The target is restriction endonuclease subunit S from Eubacteriales, possibly a single domain of it.

Target sequence: MKHMSYFKLGDSSTTLNTGLVISRKKSEDDDGYKYKILTLRSFNENGYLDTQYLDGFISNEKLDDKQITQEGDIIVRLSYPNTAIYIPRELEGIVVTSLFIIIRIKTEYVLPKYVQIYLNSENVKRQLVGNIIGSVLSIVKASSFREIEIPIYPVEYQDKVIDMNELILKEKKLLNKLIEKKTMYHKGIMRKMFE

Starting binder sequence: MKKEELQEIFEEIFEAFEKLLAKIESKFSEKIKKNKGISDDDIKEYLKKVINLLKKLLKFEDDLNPENGIKAIKAMKDLYEFFKKIQ

The two are predicted to dock like this:
Amino acid sequence: MKHMSYFKLGDSSTTLNTGLVISRKKSEDDDGYKYKILTLRSFNENGYLDTQYLDGFISNEKLDDKQITQEGDIIVRLSYPNTAIYIPRELEGIVVTSLFIIIRIKTEYVLPKYVQIYLNSENVKRQLVGNIIGSVLSIVKASSFREIEIPIYPVEYQDKVIDMNELILKEKKLLNKLIEKKTMYHKGIMRKMFE
Amino acid sequence: MKKEELQEIFEEIFEAFEKLLAKIESKFSEKIKKNKGISDDDIKEYLKKVINLLKKLLKFEDDLNPENGIKAIKAMKDLYEFFKKIQ
């Protein structure tokens, strides 16, 4: 399908903010405002959040909404592999650190979930390689995301992209589960062989 | 039927599944290269049938009994009929 035009991620209808510098907000003791906090490990390379790898964080003050996940947010890790995730309603209220950027889109031209999927595309990954500022760990400048151009399709087609991505992830998860079960079965066979 | 026999049936279905997936994906690649009209709807139908088969296989492995085996075989046949349709 041919796209209609491009949406620049740095458009005025979008906010891009870096996350919290946590050293100034961390409580010195067990008293304070309790949060869950994003970690690099919680970003699964397939573009979703693994909540088992979230950490706890106790803040000395109530944190600003700019630094906490909201439904519709796109969170991108600045270090390799620059995975983008979409924040559904059930994952609101999680602290975002300066290891990430928060993208909030206020226009109807592009769906946030569609943008999140595009940001994980090979085209974007190749574009980001040219903006690396670190030699050991490839770290992308936050400002580089403002220059990314998102192809605009009719919203109906953006929904088709979203639906296709959901099916692909579901298939992959089921295949991985079958592989895990078969692997455990094979290990059991070999254990009996050595008894 | 003994559980050892049901496990062998599971393995046979899984191997047939792997081979059929390879054939379907090869056919998709062929049609895309020739610009012969594989629609998004065809791809979605494929993925939904694979997902259904995977669910039946997981249930069959988790609870080895003839009824779950039959359900897995029916889902496998449905995917095979899809492959025949896209020929």
């Amino acid at each position: 399908m041919k796209h209609m035009s491009y949406f620049k991620l740095g458009d005025s209808s979008t906010t891009l903010n870096t996350g919290l510098v946590i050293s100034r907000k961390k409580s010195e003791d067990d008293d304070g405002y309790k949060y869950k906090i994003l970690t690099l490990r919680s970003f699964n390379e397939n573009g979703y959040l693994d909540t088992q790898y979230l950490d706890g964080f106790i803040s000395n003050e109530k944190l600003d909404d700019k630094q906490i996940t909201q439904e519709g947010d796109i969170i991108v890790r600045l270090s390799y592999p620059n995975t983008a995730i979409y924040i559904p309603r059930e994952l609101e209220g999680i602290v975002v650190t300066s290891l990430f950027i928060i993208i909030r889109i206020k226009t109807e031209y592009v769906l946030p979930k569609y943008v999140q999927i595009y940001l994980n595309s090979e085209n974007v990954k190749r574009q980001l390689v040219g903006n690396i500022i670190g030699s050991v760990l490839s770290i992308v400048k936050a400002s580089s995301f403002r220059e990314i151009e998102i192809p605009i399709y009719p919203v109906e087609y953006q929904d088709k992209v979203i639906d296709m991505n959901e099916l692909i992830l579901k298939e992959k998860k089921l295949l991985n589960k079958l592989i895990e079960k078969k692997t455990m079965y094979h290990k059991g066979i070999m254990r009996k062989m050595f008894e | 039927m003994k559980k050892e026999e049901l496990q062998e049936i599971f393995e046979e279905i899984f191997e047939a599944f792997e081979k059929l997936l390879a054939k379907i994906e090869s056919k998709f690649s062929e049609k895309i290269k020739k610009n012969k009209g594989i629609s998004d709807d065809d791809i979605k139908e494929y993925l939904k049938k694979v997902i259904n088969l995977l669910k039946k296989l997981l249930k069959f492995e988790d609870d080895l009994n003839p009824e779950n085996g039959i359900k897995a075989i029916k889902a496998m046949k449905d995917l095979y009929e899809f492959f025949k349709k896209i020929q």

All structures and outcomes here are computational predictions, untested by experiment.

## Step 1: F14→I + K44→M + I51→Y

In the starting binder, F14 grazes target L178, K44 lies against target M164 and L167, and I51 sits among target L167, K170, E171 and L174. Changing all three is predicted to impair binding severely, so the start remains the running best. The variant cannot be placed reliably on the target, and no single change can be blamed.

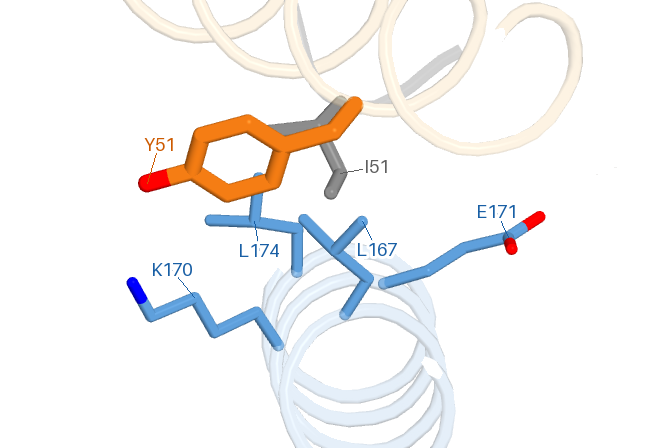
I51→Y beside target L167, K170, E171 and L174, with the old side chain gray, the new one orange and target residues blue. Only one of the repeated predictions is pictured each time, with dashes for its possible hydrogen bonds; only those that persist from model to model count as bonds in the text.

## Step 2: K44→F

The binder's helix 2 lysine, which touches target M164 and L167, becomes phenylalanine. The modelled interaction gets stronger, and the change is kept. F44 retains those neighbours and adds target K160 and D163, while binder D40 forms a salt bridge with K160. A broad, uncharged ring probably covers this partly nonpolar patch better than lysine does.

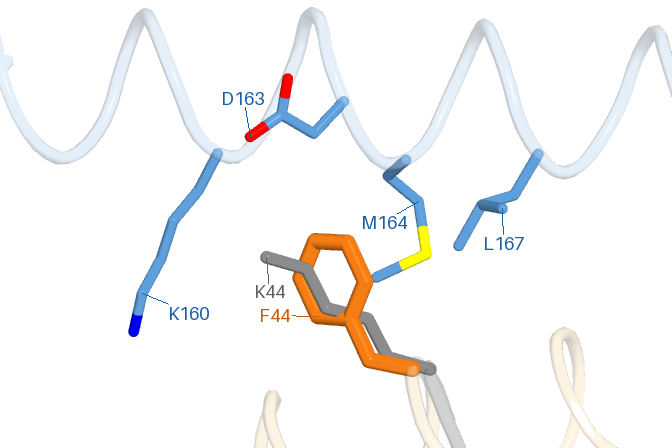
K44→F with target K160, D163, M164 and L167.

## Step 3: I13→L

Binder I13, in helix 1, has no lasting contact with the target. Leucine leaves predicted binding about the same and is not adopted. It too stays off the target, which may explain the indifference, although binder F14 gains a contact with target K182.

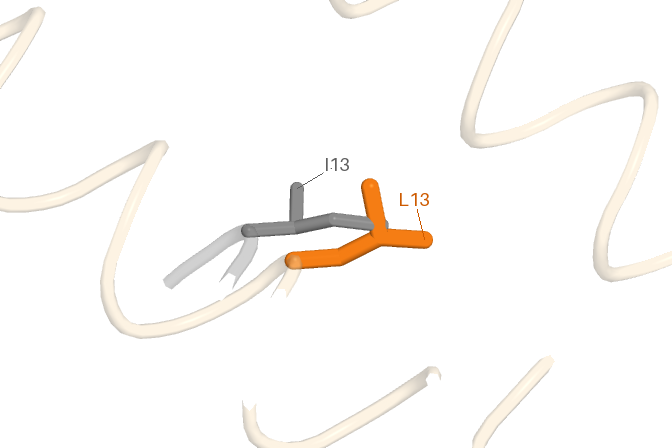
I13→L, with no target residue near enough to draw.

## Step 4: F44→L

Leucine replaces the binder ring that spans target K160, D163, M164 and L167. This variant underperforms in silico, so F44 stays. L44 reaches only M164, and the salt bridge to K160 passes from binder D40 to D41. Hydrophobicity alone seems insufficient here without the ring's reach.

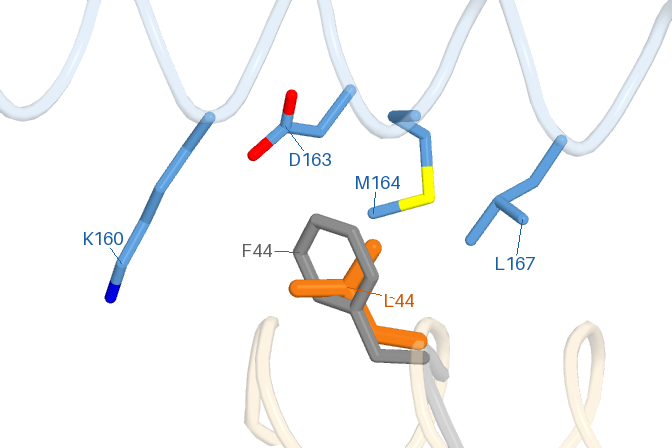
F44→L with target K160, D163, M164 and L167.

## Step 5: I51→V

Binder I51, in the middle of helix 2, touches target L167, K170, E171 and L174. Shortening it by one carbon has a negative predicted effect, and isoleucine is retained. Valine keeps K170 and E171 but loses both leucines, suggesting that the extra carbon supplies useful nonpolar packing.

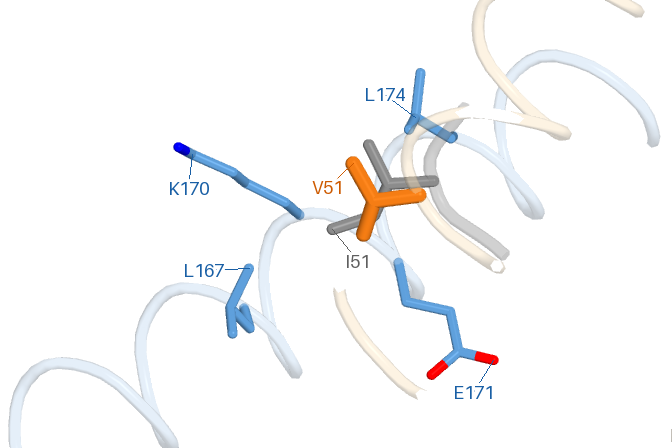
I51→V with target L167, K170, E171 and L174.

## Step 6: L58→I

Further along helix 2, binder L58 rests against target L174, K177, L178 and K181. Its isomer is predicted to bind about equally well, and the running best stands. I58 loses K181 but holds the others, so the site appears to tolerate different branching at the same size.

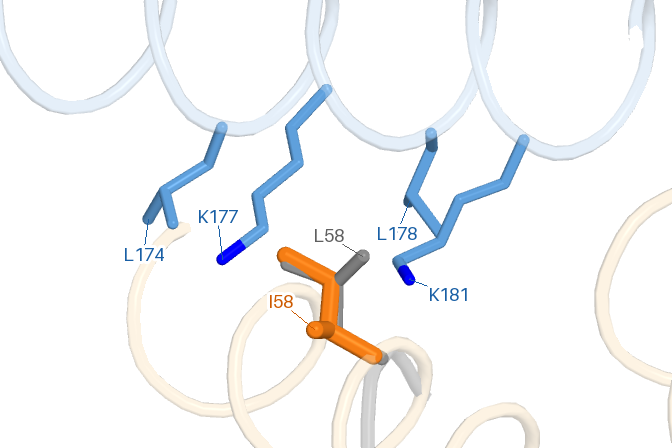
L58→I with target L174, K177, L178 and K181.

## Step 7: F10→K + F44→Y + E61→N

Binder F10 brushes target L178, F44 covers the patch around target M164, and E61 leans on target K181. The triple variant is predicted to bind far worse and is discarded.

Y44 keeps the ring's contacts and adds a hydrogen bond to the backbone of target K160. However, K10 has no persistent target partner and N61 scarcely reaches K181. Lost packing or a poorly accommodated polar group could be responsible, but the effects cannot be separated.

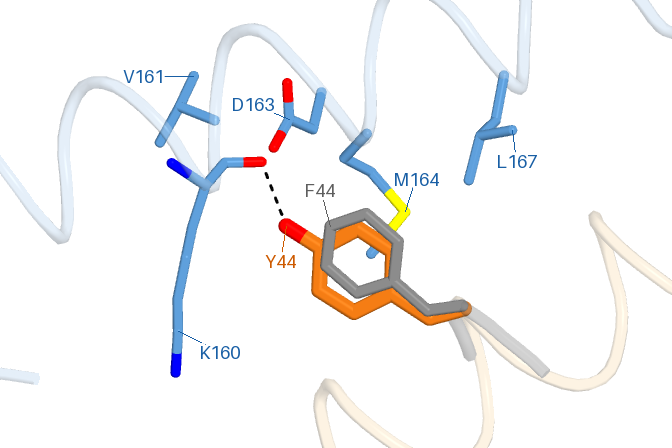
F44→Y with target K160, V161, D163, M164 and L167.

## Step 8: D40→W + F44→Y + K55→W

Binder D40 pairs with target K160, next to the patch under F44, while binder K55 touches target L174 near the like-charged K170. Together, the changes weaken the modelled interaction, and none is kept.

W40 trades the salt bridge for a hydrogen bond to target Y157, Y44 again bonds to the K160 backbone, and W55 only skims L174. Binder Q7 and L57 also reach target Y185 and L178, respectively. These gains apparently fail to repay the losses. Tyrosine at 44 is never tried alone, so its share is uncertain.

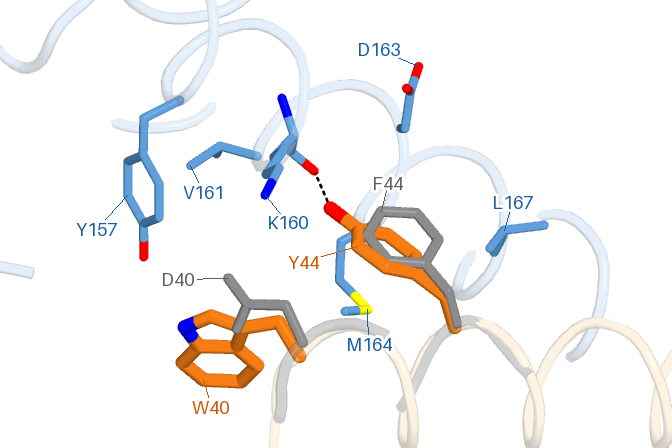
F44→Y and D40→W with target residues including Y157, K160, M164 and L167.

## Step 9: F14→A + I43→V + I51→L

In the running best, binder F14 contacts target L178, I43 contacts target M164, and I51 bridges target L167 to L174. The predicted effect is strongly negative, and all three original residues stay. A14 no longer holds the target, V43 still meets M164, and L51 loses L174. Thinner packing on the target's leucines is a plausible cause, though no change is isolated.

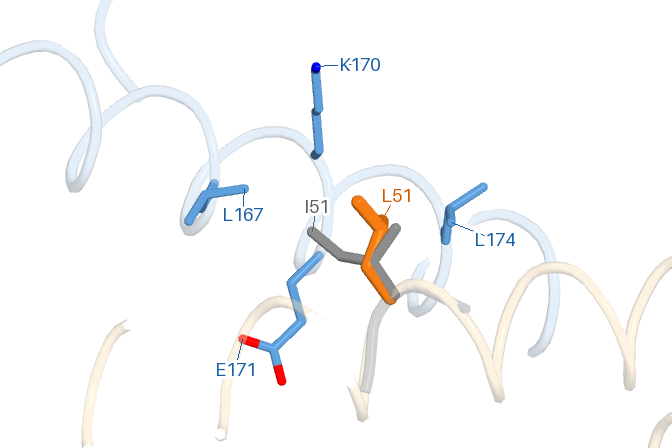
I51→L with target L167, K170, E171 and L174.

## Step 10: L58→F

Phenylalanine replaces the binder leucine lying against target L174, K177, L178 and K181. The change is predicted to impair binding and is dropped. F58 has the same partners, but binder K55 loses target L174 and binder E61 loses target K181. The larger ring probably disturbs its neighbours' packing.

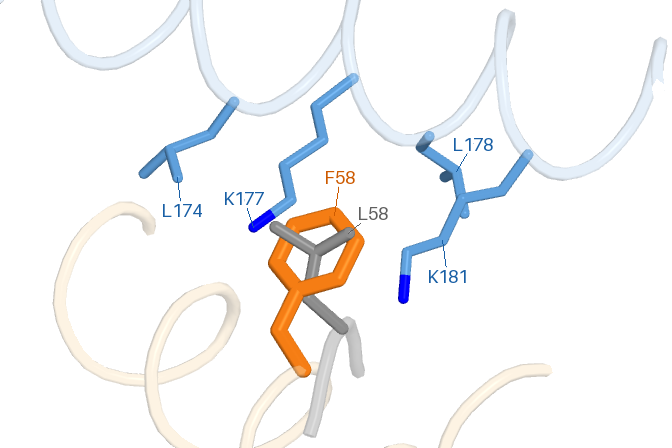
L58→F with target L174, K177, L178 and K181.

## Step 11: E61→Y

Binder E61, late in helix 2, touches target K181 without forming a salt bridge. The tyrosine variant outperforms the running best in silico and takes its place. Y61 lies along K181 and hydrogen-bonds to its backbone, while binder Q7, F14 and L57 gain contacts with target Y185, K182 and L178, respectively. The ring likely suits the lysine's hydrocarbon stem and may help seat both binder helices.

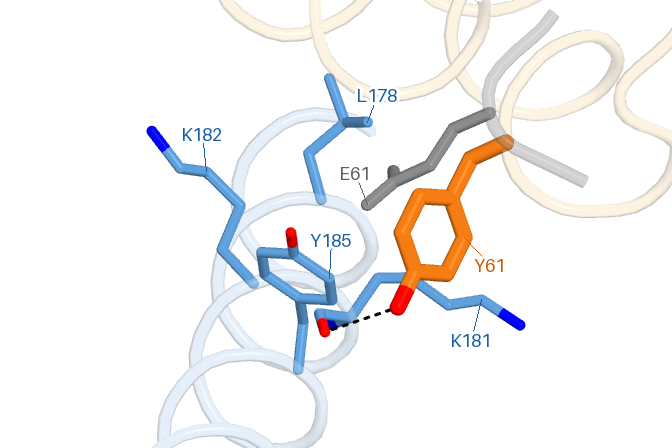
E61→Y with target L178, K181, K182 and Y185.

## Step 12: I51→Q

Glutamine replaces binder I51 amid target L167, K170, E171 and L174. The modelled interaction gets much weaker, and I51 remains. No reliable arrangement of the complex emerges, so new contacts cannot be read. A polar amide is presumably a poor substitute for hydrocarbon between the target's leucines.

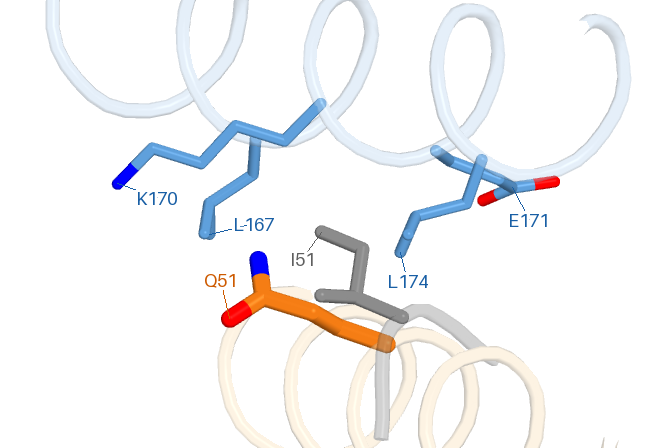
I51→Q with target L167, K170, E171 and L174.

## Step 13: F10→A + E11→Q + L21→K

In binder helix 1, F10 now rests on target L178, E11 forms a salt bridge with target K182, and L21 has no regular target partner. The combination is predicted to improve binding and becomes the running best.

A10 gives up L178, Q11 lies against target K182 and Y185, and K21 forms a salt bridge with target E171. Binder E18 takes over the pairing with K182, and binder L47 reaches target I168. In exchange, binder L58 loses target L174, Y61 loses its hydrogen bond, and binder E25 approaches the like-charged E171. The new charge pairs may outweigh these costs, but the credit belongs to the set.

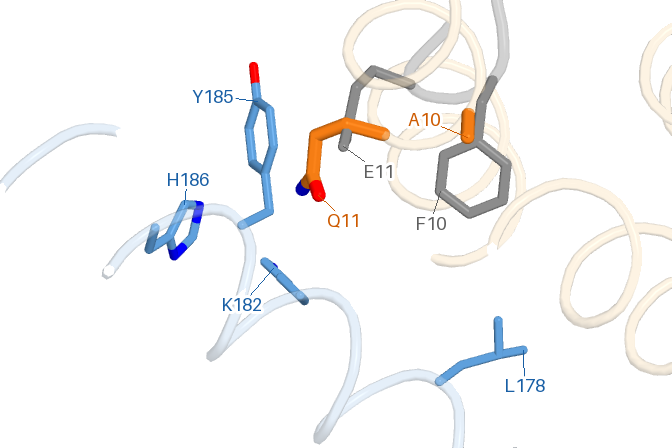
E11→Q and F10→A with target L178, K182, Y185 and H186.

## Step 14: A10→F + I13→L + F28→I

None of these binder helix 1 residues consistently touches the target. The predicted effect is neutral, and the changes are not carried forward. F10 regains target L178, and the interactions that binder L58 and Y61 lost in step 13 return. Meanwhile, binder Q11 loses target K182 and Y185, and E18 loses its salt bridge. The two arrangements seem comparable, which suggests that alanine at 10 is not essential to the previous gain.

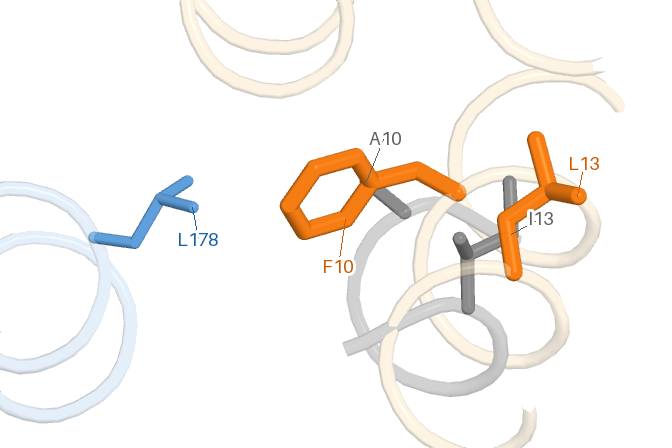
A10→F and I13→L with target L178.

## Step 15: M76→I

Binder M76 sits in helix 3, without sustained target contact. Isoleucine performs about the same in silico, so methionine stays. I76 does not engage the target either, as expected for a position outside the interface.

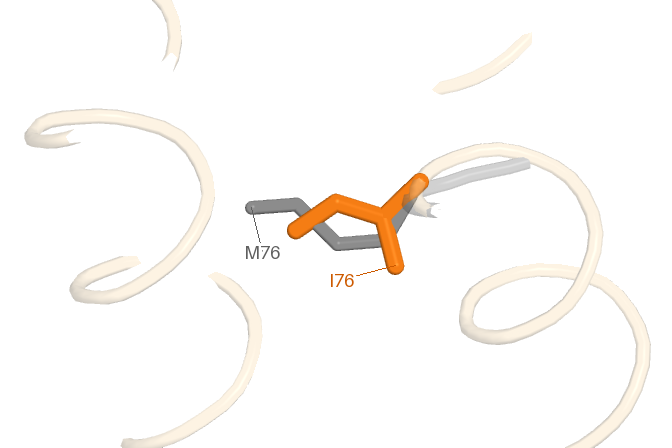
M76→I, with no target residue within drawing range.

## Step 16: Q7→M

Binder Q7, early in helix 1, touches target Y185. With methionine, the modelled interaction is essentially unchanged, and Q7 is retained. M7 also meets Y185, although binder E18 loses its salt bridge to target K182. Either long side chain seems able to lie against the ring.

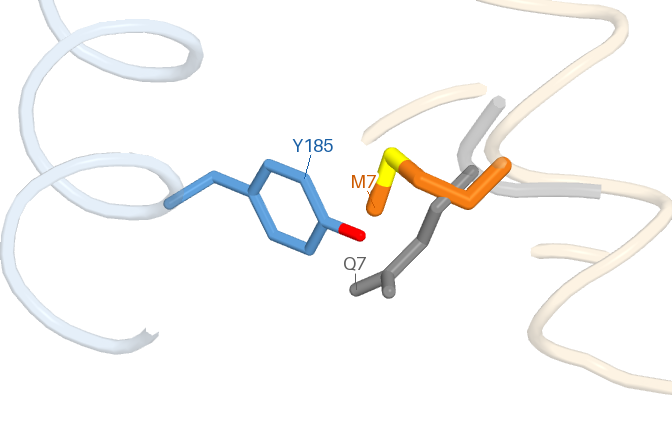
Q7→M with target Y185.

## Step 17: K34→H

Binder K34, late in helix 1, has no stable partner on the target. Histidine makes no clear difference to predicted binding and is not kept. H34 likewise stays clear of the target, and binder Q11 loses its contact with target K182 at little apparent cost.

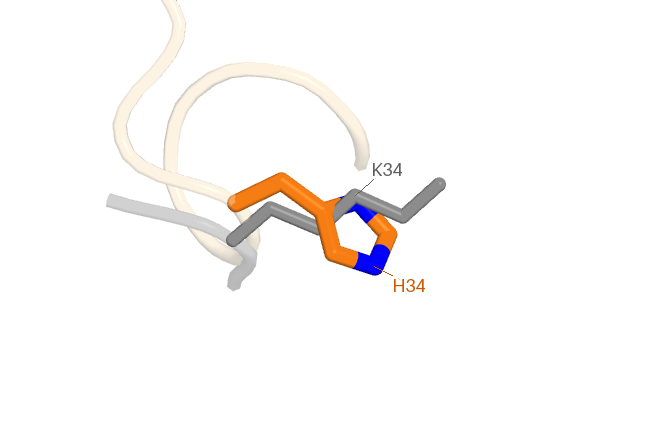
K34→H, with no target residue close enough to show.

## The resulting design

The overall best is the design from step 13, carrying F10→A + E11→Q + L21→K + K44→F + E61→Y. It is predicted to bind far better than the start, and its interface is modelled with confidence.

Final binder sequence: MKKEELQEIAQEIFEAFEKLKAKIESKFSEKIKKNKGISDDDIFEYLKKVINLLKKLLKFYDDLNPENGIKAIKAMKDLYEFFKKIQ

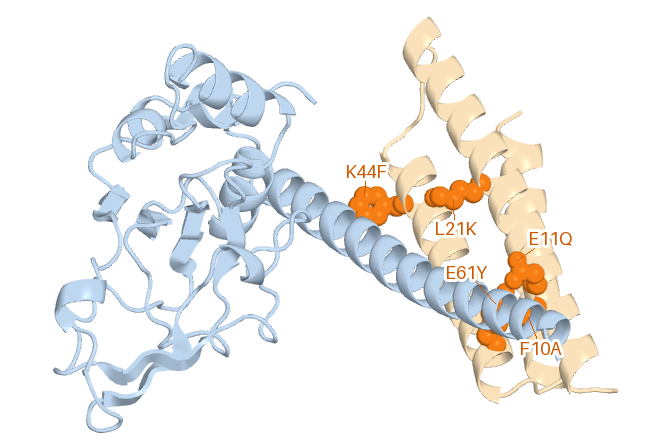
The final complex, with the target pale blue, the binder pale orange and side chains that differ from the start as orange spheres.

## What this target wants

The predictions favor a binder whose helix 2 covers the nonpolar stripe of target M164, L167, L174, L175 and L178, using I43, F44, L47, I51, L54, L57 and L58. Shape matters along this stripe. Binder position 44 does best with phenylalanine, 51 with isoleucine and 58 with leucine or isoleucine, while tyrosine at 61 suits target L178 and K181.

Binder helix 1 supports one flank, with F14 against target L178 and K182, F17 against target L175, and Q7 and Q11 against target Y185. Salt bridges border the stripe, linking binder D40, K21, D62 and E18 to target K160, E171, K181 and K182, respectively, although none is tested alone.

The predictions argue against a shorter or polar residue at binder position 51, leucine or lysine at 44, and a bulky ring at 58. Conservative changes outside the interface bring no predicted gain, and an added hydrogen bond does not ensure one when other contacts are lost.